The binder covers a patch of a DUF3717 domain-containing protein where two helical stretches and the loop between them present a mixture of charged, polar and hydrophobic side chains.

The target's sequence is: MSEISIHELEAAINFWRARSPSSGDELVLCKEASALSKPYALMIVQRQHTLSPDRLDGIAKLAWQSYVHLKNSL

The binder is a nanobody of 120 residues, and it starts as: EVQLVESGGGLVQAGGSLRLSCAASGFTISTYVMDWYRQAPGKQRVVVASIFPTGSTFYSNSVKGRFTISRDNAKNTVYLQMNSLKPEDTAVYYCAALGFGYDGPNKIYWGQGTQVTVSS

Backbone model:
Amino acid sequence: MSEISIHELEAAINFWRARSPSSGDELVLCKEASALSKPYALMIVQRQHTLSPDRLDGIAKLAWQSYVHLKNSL
Amino acid sequence: EVQLVESGGGLVQAGGSLRLSCAASGFTISTYVMDWYRQAPGKQRVVVASIFPTGSTFYSNSVKGRFTISRDNAKNTVYLQMNSLKPEDTAVYYCAALGFGYDGPNKIYWGQGTQVTVSS
Repeated sequence: MSEISIHELEAAINFWRARSPSSGDELVLCKEASALSKPYALMIVQRQHTLSPDRLDGIAKLAWQSYVHLKNSL
Repeated sequence: EVQLVESGGGLVQAGGSLRLSCAASGFTISTYVMDWYRQAPGKQRVVVASIFPTGSTFYSNSVKGRFTISRDNAKNTVYLQMNSLKPEDTAVYYCAALGFGYDGPNKIYWGQGTQVTVSS
């Protein structure tokens, strides 16, 4: 099991923000970036630099898995 | 009260430089993702630069190598240094802060914007 670094999580958040520009007056993050930002915020508060992929759930897990897949295609 | 105030916009010749400032109050920028967005006439508002709490920076491809985001935590201020400006950079530039919420969707706090106009 590979740990996710805090910098990899930052890259994933940025990836989804760049791919999901607001189509109107968007005042919130897209769902993928929003879901990933929650474990990111926890890492900042807890001063952790890595995260086990097993701790991702729901939309966050899907957003991470899709990011890894798509970044290899770009 | 959360407040973001942009300054430093104006009219500049192509090839020139501008430095935008974003003074924050009501929160401490060091724990937020701080962004610069821009909105050109008739276009969607898009992120051009970000600085994360760790200090990591990200740029859109259209500005990479020309723009630099930085921050001064003691002044609670974020900057955007814009070099080698092009007419395509003409837009209203917005400072934004990404607030993290544990129990709900994250919100983006916005400034009022500052106009940048690049003439040929």

The structures here are computed, as is every verdict on whether binding strengthens, weakens or holds; nothing is measured. Each mutant is made from the incumbent, the best design so far, and compared with it. Residues are numbered sequentially along each chain, without an antibody numbering scheme.

What happens with T54V, in the binder's CDR2?

T54 rests against the target's I6 and E10 and hydrogen bonds to E10. With valine, predicted affinity is far lower, and the mutant cannot be placed reliably on the target. Valine has nearly the shape of threonine but lacks its hydroxyl, so the lost hydrogen bond is the likely cause.

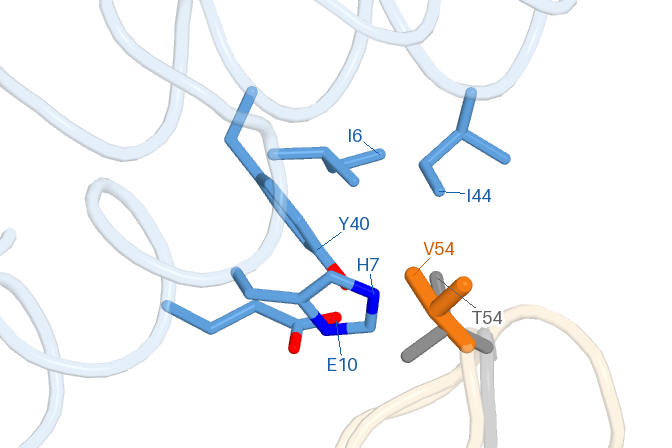
T54V near target residues I6, H7, E10, Y40 and I44, with the old side chain gray, the new one orange and the target's residues blue. These views use one predicted model apiece and draw its polar contacts as dashes; the text counts only contacts that most of the models share.

How does the binder respond to Y102Q in CDR3?

Y102 lies against the target's L42. Predicted affinity is about the same after the change, and the starting design remains the incumbent. Glutamine finds no lasting contact, which suggests that the tyrosine's packing contributes little in this design.

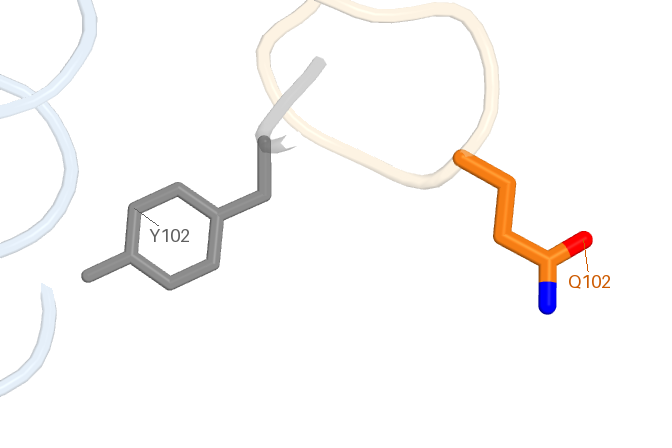
Y102Q, with the old binder laid onto the new pose.

What does K107A, also in CDR3, do?

K107 only grazes L27 in the target's loop. The mutant has higher predicted affinity and becomes the incumbent. Alanine has no steady partner, but other binder residues gain contacts: T31 with the target's I44, Y37 with L27, and F100 with L29, though F100 leaves A41. Removing a long, charged side chain may let its surroundings settle more closely on the target.

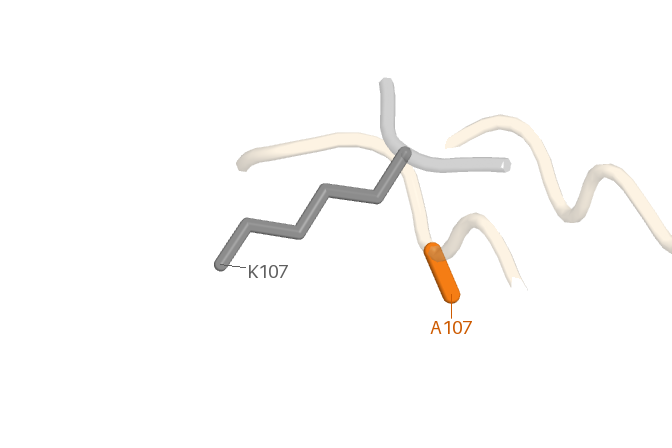
K107A, with the old binder overlaid on the new pose.

What if CDR3 takes the change G101S?

G101 hydrogen bonds through its backbone to the target's K38. Predicted affinity is higher with serine, so G101S is carried forward alongside K107A. The same backbone bond persists, and the contacts do not explain the gain. One possibility is that serine, being less flexible than glycine, steadies the loop.

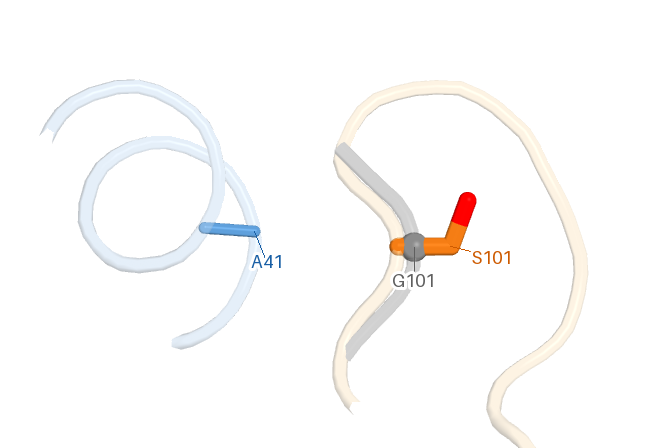
G101S beside the target's A41.

How does T54L fare in CDR2?

In this incumbent, T54 touches the target's I6, H7 and E10, with hydrogen bonds to H7 and E10. Leucine leaves predicted affinity far lower. It lies against I6, H7 and I44 but makes neither bond. Both valine and leucine remove the hydroxyl, so hydrophobic contact seems a poor substitute for hydrogen bonding here.

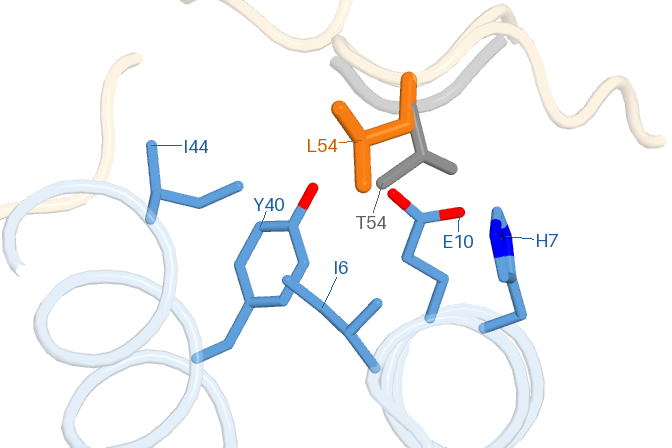
T54L among the target's I6, H7, E10, Y40 and I44.

What comes of F58Q, further along CDR2?

The ring of F58 covers E10, A11 and N14 on a target helix. Predicted affinity is much lower for this mutant. Glutamine touches N14 and hydrogen bonds to the backbone of E10, and the binder's S50 gains a bond to N14. Meanwhile, the binder's F52 loses contact with I13, and T54 loses its bond to H7. The new polar contacts apparently cannot replace a broad ring lying on the helix.

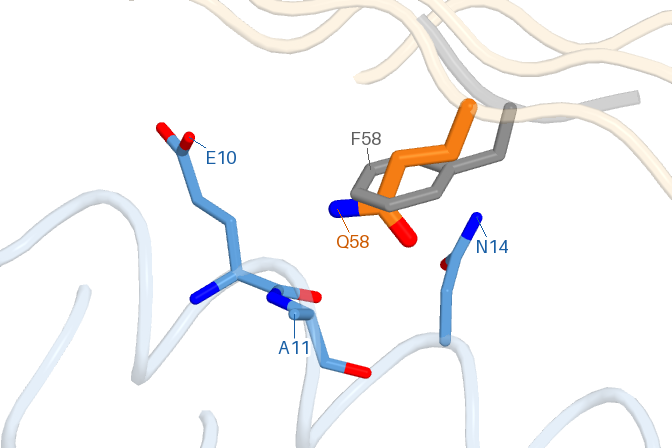
F58Q against the target's E10, A11 and N14.

What is the effect of Y102E in CDR3?

Y102 now rests on the target's A41, L42 and V45. Glutamate gives lower predicted affinity and is not kept. It merely brushes K38, A41 and L42. The binder's P105 gains contact with the target's L29 as F100 loses it, and the backbone bonds from S101 and G104 to K38 disappear. Since glutamine is tolerated, albeit in an earlier incumbent, the cost may come from putting a charge beside a hydrophobic patch and disturbing the loop, more than from losing the ring.

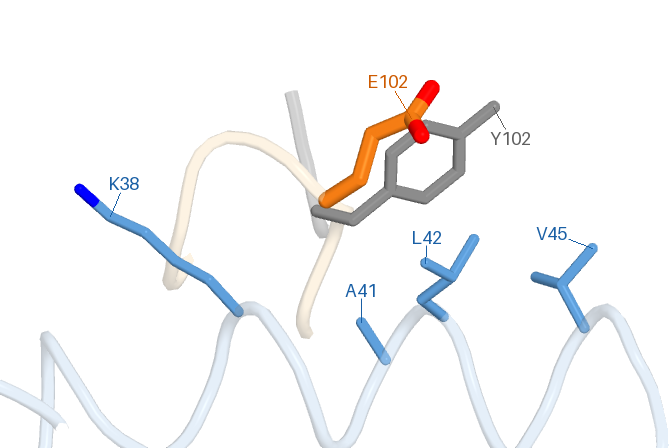
Y102E near the target's K38, A41, L42 and V45.

Where does F52I, in CDR2, leave the design?

F52 sits against the target's E10, I13, N14 and Y40. Predicted affinity is far lower with isoleucine, and no dependable bound arrangement emerges. A shorter, branched side chain probably cannot fill the space that the flat ring occupies.

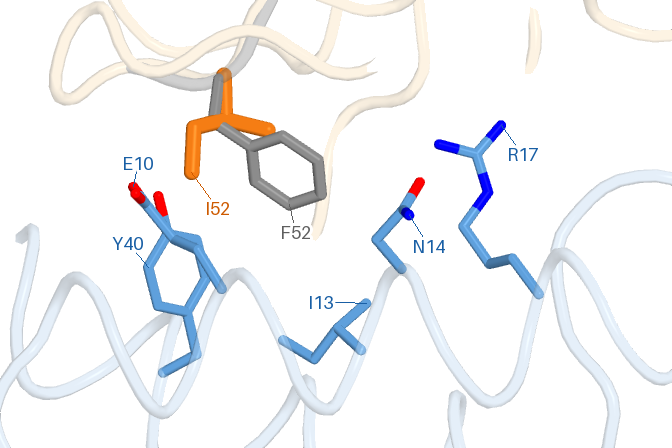
F52I laid onto the earlier design's pose, with the target's E10, I13, N14, R17 and Y40.

What about I108R, near the end of CDR3?

I108 has no persistent contact with the target in this incumbent. With arginine, predicted affinity is higher, and the change joins K107A and G101S in a new incumbent. R108 forms a salt bridge with the target's D25 and lies along L27 and V28. The binder's A96 also meets L27, while F58 loses contact with E10. Arginine seems suited to this loop because its charged tip can reach the acid while its long stem covers hydrophobic neighbours.

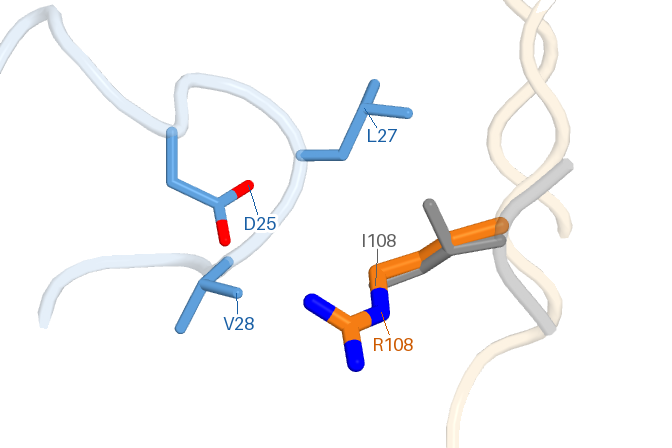
I108R beside the target's D25, L27 and V28.

How does F100W, within CDR3, compare?

F100 nestles among the target's I13, L29, S37 and Y40. The mutant's predicted affinity is far lower. Tryptophan keeps S37 and Y40 and adds A41, but gives up I13 and L29. Although the binder's F52 and F58 gain some packing, T31 leaves the target's I44, T54 loses part of its hydrogen bonding, and R108 comes near the target's like-charged R17. The larger ring plausibly shifts the whole binder out of its fit.

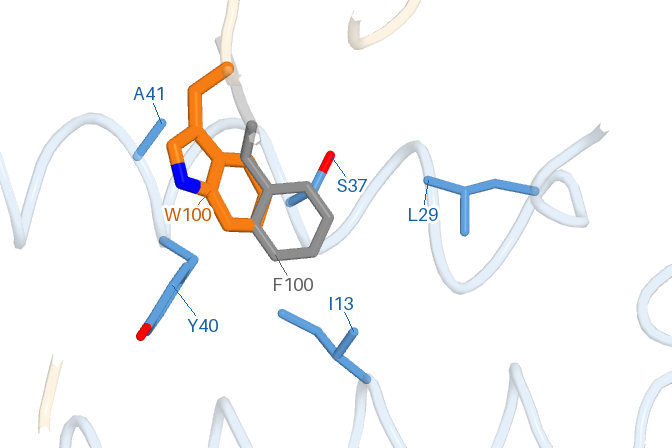
F100W among the target's I13, L29, S37, Y40 and A41.

What follows from S56M in CDR2?

S56 hydrogen bonds to the target's H7 and E10. Predicted affinity is essentially unchanged, so the incumbent stays. Methionine leans on H7, while the serine's bonds vanish along with the bond from the binder's T54 to H7. The new packing may offset those losses, or the bonds may be worth little.

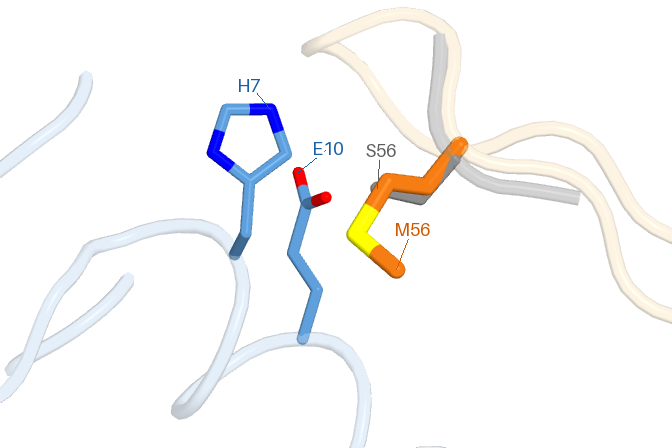
S56M next to the target's H7 and E10.

What happens when CDR1 carries D35N?

D35 forms a salt bridge with the target's R17. Asparagine makes predicted affinity much lower, and the mutant's position on the target is uncertain. The amide is about the size of the acid but is neutral, which points to the negative charge as the feature that matters.

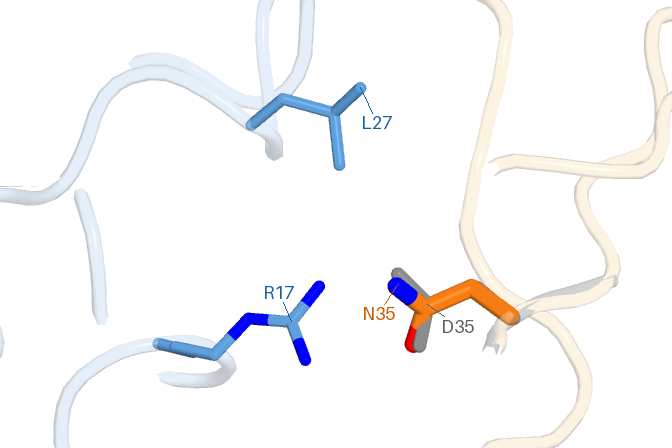
D35N laid onto the earlier design's pose, with the target's R17 and L27.

How does CDR2 take F52L?

F52 now contacts the target's E10, I13 and N14. Predicted affinity is far lower, with no trustworthy complex from which to read new contacts. Leucine branches at a different point from isoleucine yet fares similarly, suggesting that hydrophobicity alone is insufficient here.

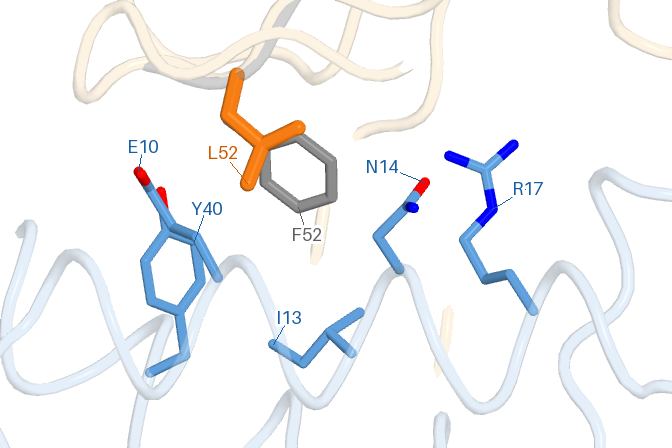
F52L overlaid on the earlier design's pose, near the target's E10, I13, N14, R17 and Y40.

And what does F52K do at the same position?

The ring being replaced touches the target's I13, N14 and acidic E10. For lysine, predicted affinity is also far lower, and the binder finds no convincing placement. Any attraction to E10 appears too little to compensate. Isoleucine, leucine and lysine all lack the aromatic ring, the simplest explanation for their shared outcome.

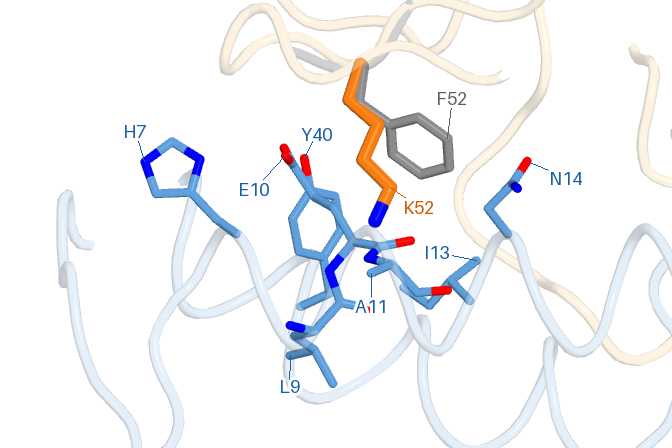
F52K laid onto the earlier design's pose, with target residues including E10, I13, N14 and Y40.

What is the result of F58L in CDR2?

In this incumbent, F58 lies over the target's A11 and N14. The change brings much lower predicted affinity. Leucine retains only N14. The binder's F52 trades the target's I13 for Y40, and T54 loses its bond to H7 and its backbone bond to E10. Glutamine causes similar losses, so the phenylalanine may both cover the helix and hold neighbouring CDR2 residues in place.

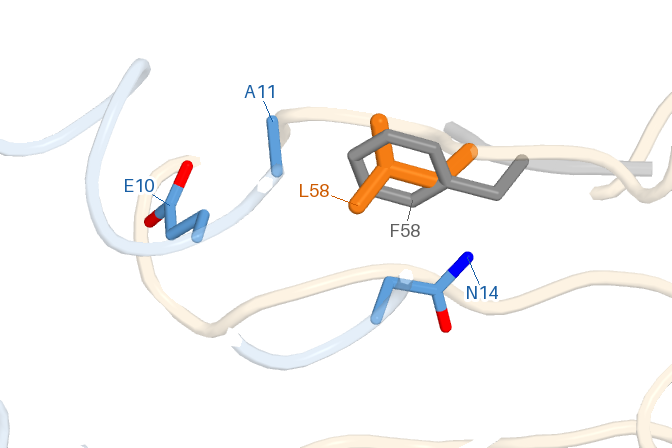
F58L beside the target's E10, A11 and N14.

How does V33Y, in CDR1, turn out?

V33 makes only glancing contact with the target's R17. Predicted affinity is far lower with tyrosine, and the incumbent stands. Y33 lies against R17 and hydrogen bonds to it, and the binder's F52 gains contact with Y40. However, the binder's T31 parts from I44, and T54 loses both its packing and its bond with H7. The added bulk probably makes local contacts at the expense of the wider fit.

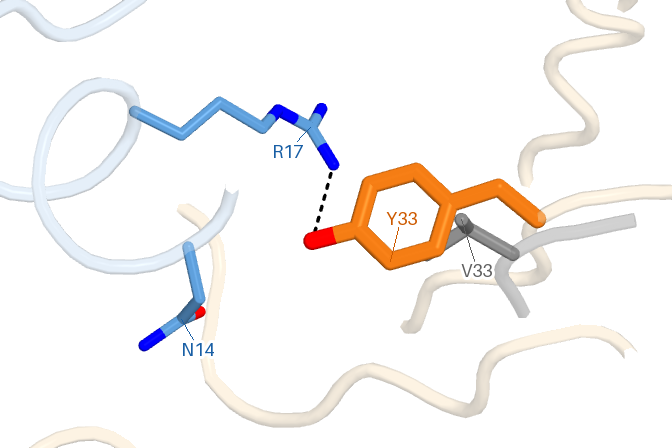
V33Y near the target's N14 and R17.

Which design is best overall?

It is the one carrying G101S, K107A and I108R, all in CDR3. Its predicted affinity is far higher than the starting design's, and its interface is modelled with confidence.

Its sequence is: EVQLVESGGGLVQAGGSLRLSCAASGFTISTYVMDWYRQAPGKQRVVVASIFPTGSTFYSNSVKGRFTISRDNAKNTVYLQMNSLKPEDTAVYYCAALGFSYDGPNARYWGQGTQVTVSS

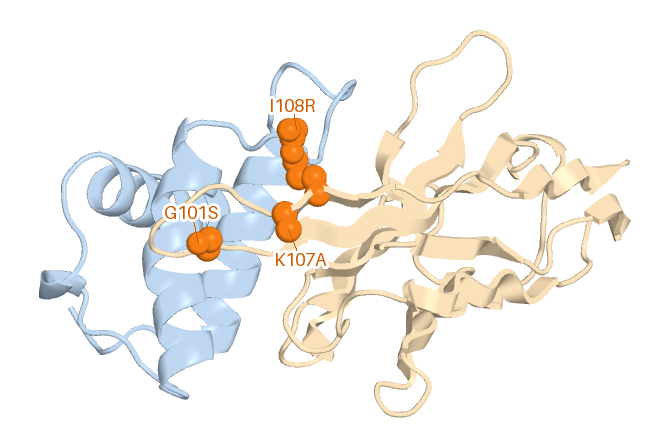
The whole final complex, with the target pale blue, the binder pale orange and the side chains that differ from the start as orange spheres.

What does this target want from a binder?

The predictions favor an acid at binder position 35 to pair with the target's R17, a small hydroxyl-bearing side chain at 54 for H7 and E10, and phenylalanines at 52 and 58 along the helix from E10 to N14. They also favor phenylalanine over the larger tryptophan at 100, between the target's I13, L29, S37 and Y40. These positions appear to carry the interface, since every change tried there sharply lowers predicted affinity.

Around that core, the predictions favor arginine at 108, reaching the target's D25 and covering L27 and V28, together with alanine at 107 and serine at 101, whose benefits seem indirect. Position 56 tolerates methionine, and 102 tolerates glutamine, at least in the starting design.

They argue against neutralizing 35, making 54 purely hydrophobic, removing the rings at 52 or 58, placing an acid at 102, or putting bulkier rings at 33 or 100. On this surface, a new contact is best weighed against what the rest of the modelled interface gives up to make it.